Mutating a nanobody against 7-cyano-7-deazaguanine reductase

The target is 7-cyano-7-deazaguanine reductase from Vulcanisaeta.

Target sequence: MIKSIVAKPVDRVELETGFTAICPIDGSVDNYSLRIMYRPRCSSDECTYVELSSLREFLDSFRNKAVYHEDVLNEIMNEIIEAANPSELTIILISEYKGIKYVIERKLNMPDY

Starting nanobody, numbered sequentially rather than by an antibody scheme: EVQLVESGGGVVQPGRSLRLSCAASGFTISDSYMHWVRQAPGKGLEWIGNILRSGSTQYNPSLKSLVTISRDDSTNTLYLQMNSLRAEDTAIYYCARYDVDSYSSGDDFDFFSWGKGTLVTVSS

Predicted structure:
């Protein structure tokens, strides 16, 4: 599970990383590039952030899992929401399958308060 | 069919408390991220707060001491408790749904489904 930490405010966080999983169709290794961009949710002078060690562990848990691209993106999306409840979140997932580049994106934005 | 139906609005005196309900159908409320939002006359939308699948809540800092969000999973209902109501709390109150797991819909609407709202008027 992705955990959170509490720290001083920043306006925006960007995370770039990679991980692997197994293609459900032919058993080959899927190499994913992942970009996570979020606005932390804050109370007073402290904000909630994704804890990086647990993020690493969660992404590495996909190794040897047979999963579709869209399911992986949604699992990551849900874990980030549960950990940090960000006010804005964009997740971009990039991979390639048999020469076809696959770029998918999910966004969450809250109404202005 | 996804439906959100707010209720519990009406005319209320300043200083009183009021609990709004949002009855959900067509989905399981605990599998979604549920929000309360309001719109005062002549104003834009104001986010009140949300409740996550885990039950964790977050609130608009300006309203945090006045509101509580909860849900009852057995009745598939979301609640907004409001205390110490003021004239400036007069607004239409909406519940809204966000669900990242709806992969066959294809409808942008699935990122935020809205109820029709319930009017709260705070007046003497």
């Amino acid at each position: 599970m992705i955990k959170s930490i509490v720290a001083k405010p920043v306006d925006r966080v960007e995370l770039e990383t990679g991980f692997t999983a197994i293609c459900p169709i032919d058993g080959s290794v899927d190499n994913y590039s992942l970009r996570i961009m979020y606005r932390p949710r804050c109370s007073s002078d402290e904000c909630t952030y994704v804890e990086l060690s647990s993020l690493r562990e969660f992404l590495d848990s996909f190794r040897n899992k047979a999963v579709y691209h869209e399911d992986v993106l949604n699992e990551i999306m849900n874990e980030i929401i549960e950990a940090a409840n960000p006010s804005e979140l964009t997740i971009i997932l990039i991979s390639e399958y048999k020469g076809i580049k696959y770029v998918i994106e999910r966004k969450l934005n809250m109404p202005d308060y | 069919e996804v439906q959100l139906v707010e209720s519990g609005g009406g005319v209320v005196q300043p200083g009183r408390s009021l609990r709004l309900s949002c009855a959900a159908s067509g989905f399981t409320i605990s599998d979604s991220y549920m929000h309360w939002v309001r719109q005062a006359p002549g104003k834009g939308l104001e986010w009140i707060g949300n409740i996550l699948r885990s039950g964790s809540t977050q609130y608009n800092p300006s309203l945090k001491s006045l509101v509580t969000i909860s849900r009852d999973d057995s009745t598939n209902t979301l609640y907004l408790q409001m205390n110490s109501l003021r004239a400036e709390d007069t607004a239409i109150y909406y519940c809204a749904r966000y669900d990242v797991d709806s992969y066959s819909s294809g409808d942008d609407f699935d990122f935020f489904s809205w109820g029709k709202g319930t009017l709260v008027t705070v007046s003497s």

Every structure and binding outcome here comes from computation, not from experiment.

1. What does N50G/R53Y do to the starting design? In the binder's CDR2, Asn50 hydrogen-bonds to target Asn85, while Arg53 bonds to target Asn78 and, through its backbone, to Glu82. Prediction: Affinity is expected to decrease sharply, and the mutant cannot be placed reliably on the target. Glycine has no amide to offer, and tyrosine may not reproduce the reach of arginine, but the two effects cannot be separated here. The starting design stays.

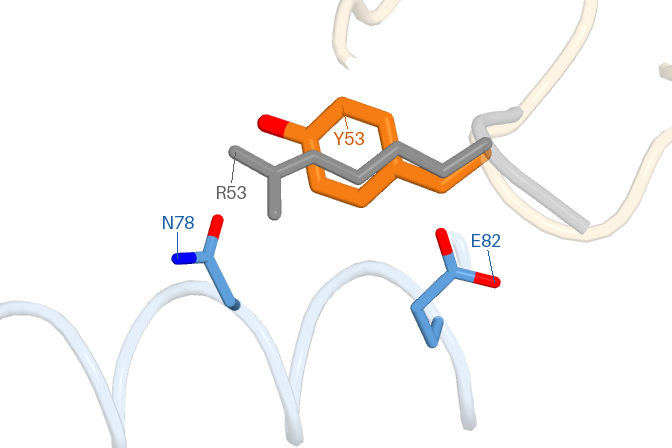
R53Y is laid onto the earlier pose, with the old side chain in gray, the new one in orange, and target Asn78 and Glu82 in blue. These views use one predicted model apiece and draw its polar contacts as dashes; the discussion ignores those that don't recur across predictions.

2. How does N50R fare on its own? It exchanges the small, neutral amide that bonds to target Asn85 for a long, positive side chain. Prediction: A large decrease in computed affinity follows, with no dependable model of the complex. Arginine may be too big for the site, and nearby target Arg41 could repel it. The binder keeps Asn50.

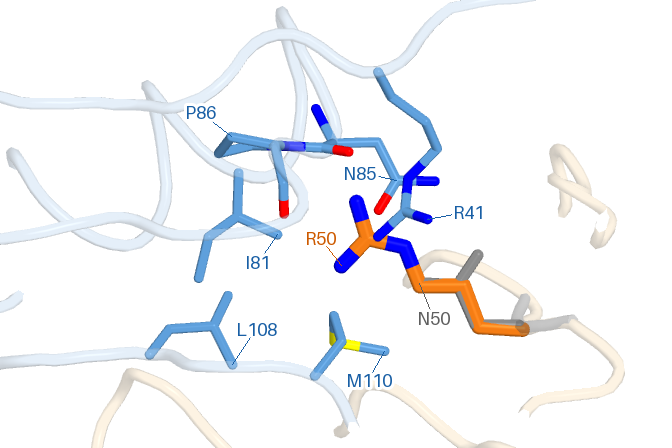
N50R is overlaid on the earlier pose among target Arg41, Ile81, Asn85 and Met110.

3. What happens with D99W/F111V in CDR3? Binder Asp99 only grazes target Arg106, and binder Phe111 has no consistent partner on the target. Prediction: Modelled affinity decreases steeply, and both mutations are dropped. No convincing binding mode emerges, which the sparse original contacts do not explain. One or both residues might help to shape the loop.

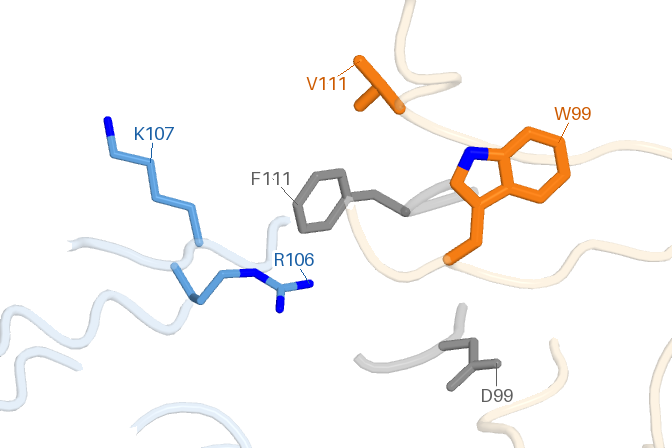
D99W and F111V are superimposed on the earlier pose, with target Arg106 and Lys107.

4. What is the effect of N50L? Leucine is close in size to the CDR2 asparagine that bonds to target Asn85, but it is nonpolar. Prediction: Predicted affinity decreases greatly, and the binder's position becomes uncertain. Since neither leucine nor arginine substitutes for binder Asn50, the site probably needs a side chain that is both compact and able to hydrogen-bond. Asn50 remains.

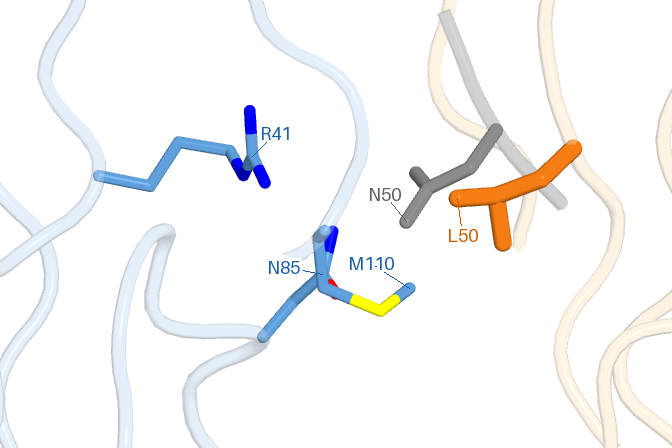
N50L is shown with target Arg41, Asn85 and Met110.

5. What comes of L52H/Y98I? Binder Leu52, in CDR2, rests against target Ile81, Glu82 and Asn85, and binder Tyr98, in CDR3, lies against target Leu108. Prediction: The pair brings a large decrease in computed affinity and is discarded. There is no trustworthy pose to inspect. A polar histidine may suit target Ile81 poorly, or isoleucine may leave a gap where the aromatic ring was.

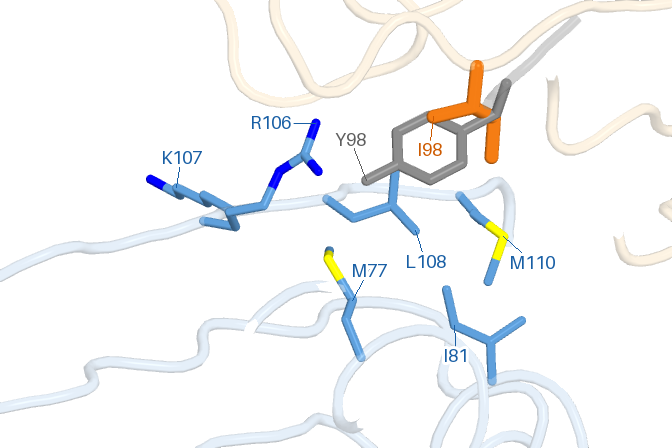
Y98I appears among target Met77, Ile81, Leu108 and Met110.

6. How does the design respond to D101S? Asp101, in the binder's CDR3, hydrogen-bonds to Asn78 on the target helix. Prediction: Affinity decreases in the model, so Asp101 is retained. Serine merely brushes target Asn74. Binder Phe111 gains contact with target Lys107, but binder Lys64 loses its bond to target Ser43. The shorter, uncharged side chain probably cannot reach the polar partners available to aspartate.

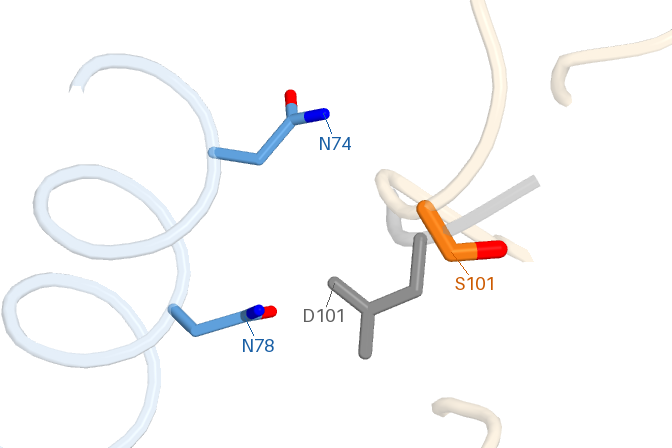
D101S is drawn beside target Asn74 and Asn78.

7. What does R53F change? This CDR2 arginine bonds to target Asn78 with its side chain and to target Glu82 with its backbone. Prediction: Expected affinity decreases sharply, and the mutant finds no well-defined position. A phenyl ring cannot replace the hydrogen bonding of arginine, which suggests that this polar stretch of helix prefers a flexible, polar neighbour. The binder keeps Arg53.

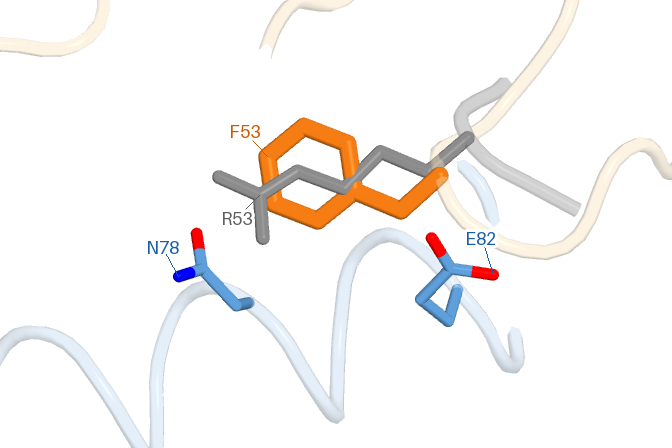
R53F is shown next to target Asn78 and Glu82.

8. Where does Y33N/Y98F lead? Binder Tyr33, in CDR1, bonds to target Asn78 and lies against Ile81 and Glu82, while binder Tyr98 touches target Leu108. Prediction: Computed affinity decreases, and neither mutation is kept. The binder shifts, with its Asn33 bonding to target Glu82, Asn85 and the Ile81 backbone, and its Phe98 meeting target Ile81, Leu108 and Met110. Contacts also appear with target Met1 and Ala84, but binder His35, Trp47 and Asn50 lose their links to target Met110, Arg41 and Asn85, respectively. The new contacts apparently do not make up for those displaced.

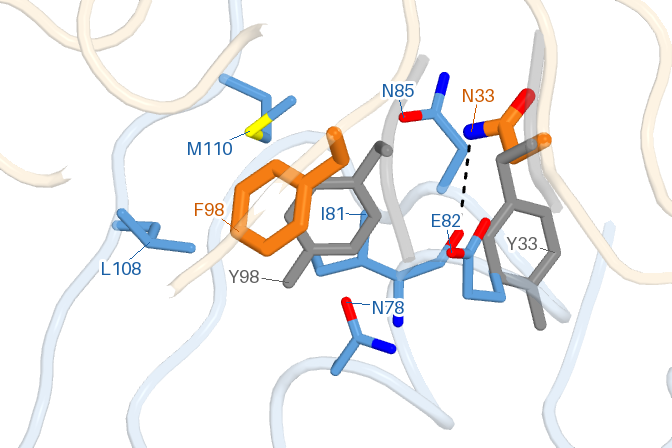
Y33N and Y98F are shown with the old binder laid onto the new pose, near target Asn78, Ile81, Glu82, Asn85, Leu108 and Met110.

9. What follows from V100D? Val100, in the binder's CDR3, sits against target Met77 and Asn78, and its backbone bonds to target Arg106. Prediction: There is a large decrease in modelled affinity, and no reliable complex is found. Pressing a carboxylate against methionine probably strips away its water with little in return. Val100 stays in the binder.

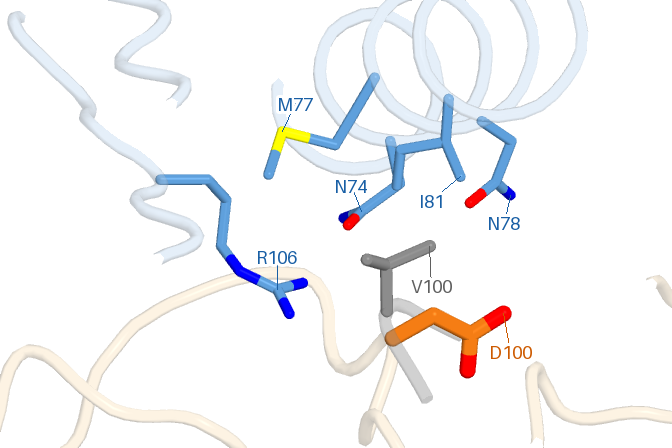
V100D appears with target Met77, Asn78, Ile81 and Arg106.

10. How does N50S/L52D compare with the best design so far? Both CDR2 residues contact target Asn85, and binder Leu52 also covers target Ile81 and Glu82. Prediction: Predicted affinity decreases steeply, leaving the pose unresolved. Serine may be too short for the hydrogen bond, and aspartate would put negative charge beside target Glu82; either could be responsible. The starting design is still the best so far.

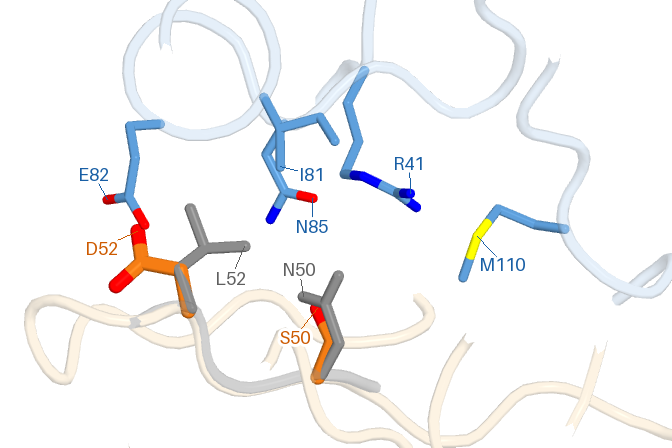
N50S and L52D are laid onto the earlier pose near target Ile81, Glu82 and Asn85.

11. What does S54R do? Ser54, in the binder's CDR2, hydrogen-bonds to Glu82 on the target helix. Prediction: Computed affinity increases, making this mutant the best design so far. The arginine lies along target Met1 and Glu82 and forms a salt bridge with Glu79. Its length and positive charge probably let it use an acidic patch that serine only partly reaches.

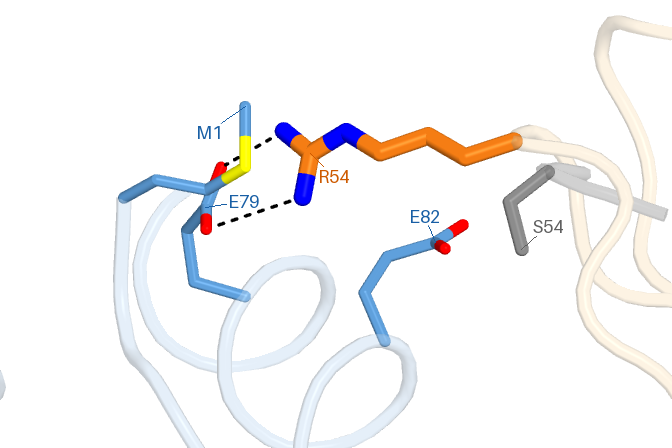
S54R is drawn with target Met1, Glu79 and Glu82.

12. What happens when Y33Q/F109W is added? In the design carrying S54R, binder Tyr33 bonds to target Asn78, including its backbone, and touches Ile81. Binder Phe109, in CDR3, rests on target Met110 and Pro111. Prediction: Affinity is predicted to decrease greatly, and the pair is rejected. No credible pose results. Glutamine may lack the flat packing surface of tyrosine, or tryptophan may crowd CDR3, but neither mutation is tested alone.

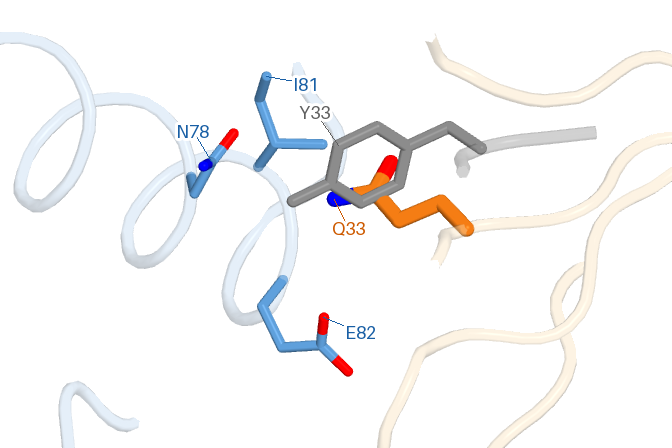
Y33Q is shown beside target Asn78, Ile81 and Glu82.

13. How does Q58A/F111R fare? Binder Gln58, in CDR2, leans on target Arg41, and binder Phe111 now touches target Met110 and Pro111. Prediction: An increase in modelled affinity carries both mutations into the best design so far. Alanine only skims target Arg41 and Asn85, the new arginine has no lasting target contact, and binder Phe109 loses touch with target Met110. These contacts do not explain the gain, and neither mutation can be credited separately.

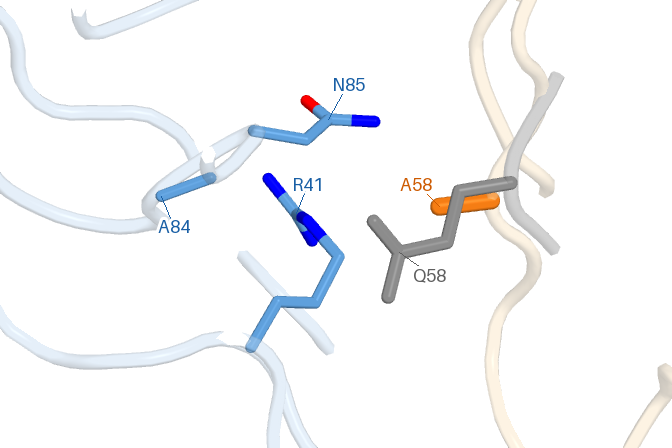
Q58A appears with target Arg41, Ala84 and Asn85.

14. What is the effect of Y103W/D110Q in CDR3? Binder Tyr103 lies against target Arg106 and hydrogen-bonds to it, while binder Asp110 makes glancing contact with target Lys107 and Leu108. Prediction: Expected affinity is about the same, and the pair is not adopted. Neither new residue engages the target consistently, so the tyrosine's contact may be dispensable, unless the second mutation offsets its loss.

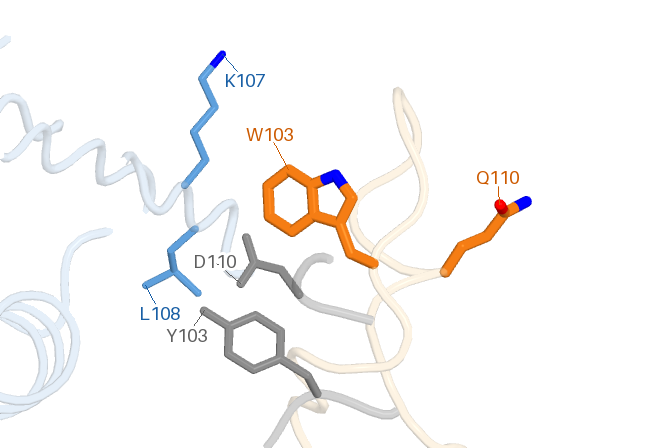
Y103W and D110Q are shown near target Lys107 and Leu108, with the old binder laid onto the new pose.

15. What comes of D107S? It removes a negative charge from a binder CDR3 position with no regular target partner. Prediction: Computed affinity hardly changes, so the binder keeps Asp107. Serine also makes no persistent contact, although binder Ala58 settles against target Arg41. This CDR3 position probably contributes little to the interface.

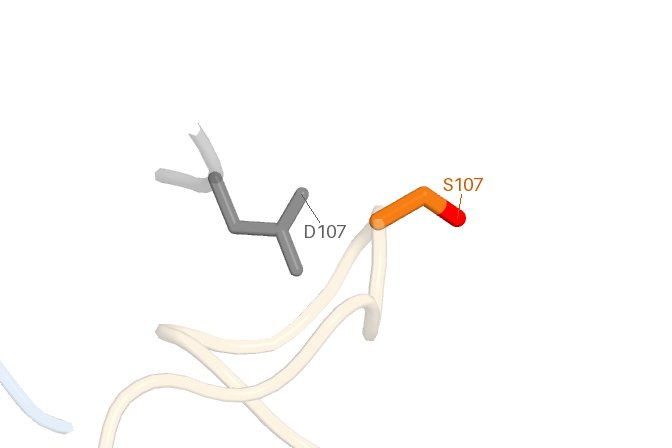
D107S is shown with the old binder laid onto the new pose and no target residue close enough to draw.

16. How does the design respond to R54H? Binder Arg54 pairs with target Glu79, touches Met1 and Glu82, and bonds to Glu82 through its backbone. Prediction: Modelled affinity decreases, and Arg54 is retained. Histidine still touches and bonds to target Glu82 but no longer reaches Glu79 or Met1. Binder Tyr33 and Ala58 gain contacts with target Glu82 and Arg41, respectively. Since serine and histidine both bond to Glu82, the advantage of arginine likely lies in its salt bridge and longer reach.

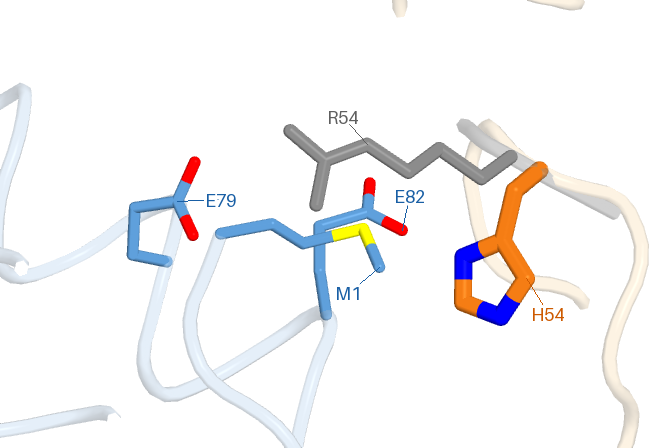
R54H is drawn with target Met1, Glu79 and Glu82.

17. What does Y33W change? In the best design so far, this CDR1 tyrosine bonds to target Asn78 and rests on Ile81. Prediction: Affinity is computed to increase, and the mutation is kept. Tryptophan spans target Asn78, Ile81 and Met110 and hydrogen-bonds to Glu82. Binder Trp47 gains a backbone-to-backbone bond with target Tyr113, binder Tyr98 bonds to the backbone of target Asn109, and binder Arg53 presses against target Glu82, while binder His35 loses contact with target Met110. The larger ring probably helps by bridging the helix and the C-terminal loop while still donating a hydrogen bond.

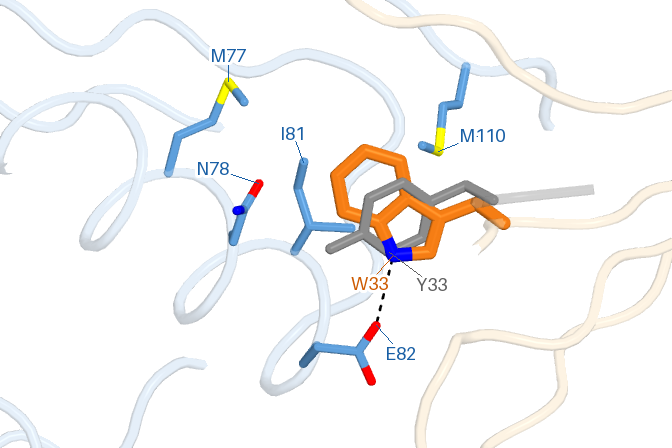
Y33W appears among target Met77, Asn78, Ile81, Glu82 and Met110.

The best design overall is mutant 17, which carries Y33W/S54R/Q58A/F111R. Its predicted affinity is far higher than that of the starting nanobody, and its interface is modelled with confidence.

Final sequence: EVQLVESGGGVVQPGRSLRLSCAASGFTISDSWMHWVRQAPGKGLEWIGNILRRGSTAYNPSLKSLVTISRDDSTNTLYLQMNSLRAEDTAIYYCARYDVDSYSSGDDFDRFSWGKGTLVTVSS

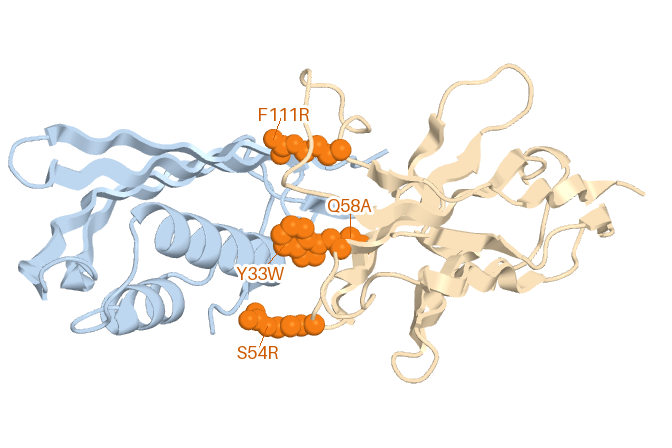
The whole final complex shows the target in pale blue and the binder in pale orange, with side chains that differ from the start as orange spheres.

Against this target, the predictions favor a binder that covers both the helix from Met77 to Glu82 and the segment from Arg106 to Tyr113. Facing the helix, they favor a large aromatic hydrogen-bond donor at binder position 33, nonpolar side chains at 52 and 100, arginine at 53, and a long, positive side chain at 54 to reach target Glu79. Just past the helix, target Asn85 is best matched by the compact amide of binder Asn50.

Along the target's C-terminal segment, the final model has binder Asp101 in a salt bridge with target Arg106. The binder's aromatic Tyr98, Phe109, Phe112 and framework Trp47 together cover target Met110 through Tyr113. Binder Arg111 bonds to the backbone of target Lys107 in this model, though its benefit is seen only together with Ala58. Binder positions 103, 107 and 110 appear more tolerant.

The predictions argue against replacing binder Asn50, putting negative charge at 100, placing phenylalanine at 53, or shortening the side chains at 54 and 101. Less certainly, because the mutations come in pairs, they disfavor polar residues at 52 and amides at 33. Even CDR3 residues with little target contact call for care, as D99W/F111V shows.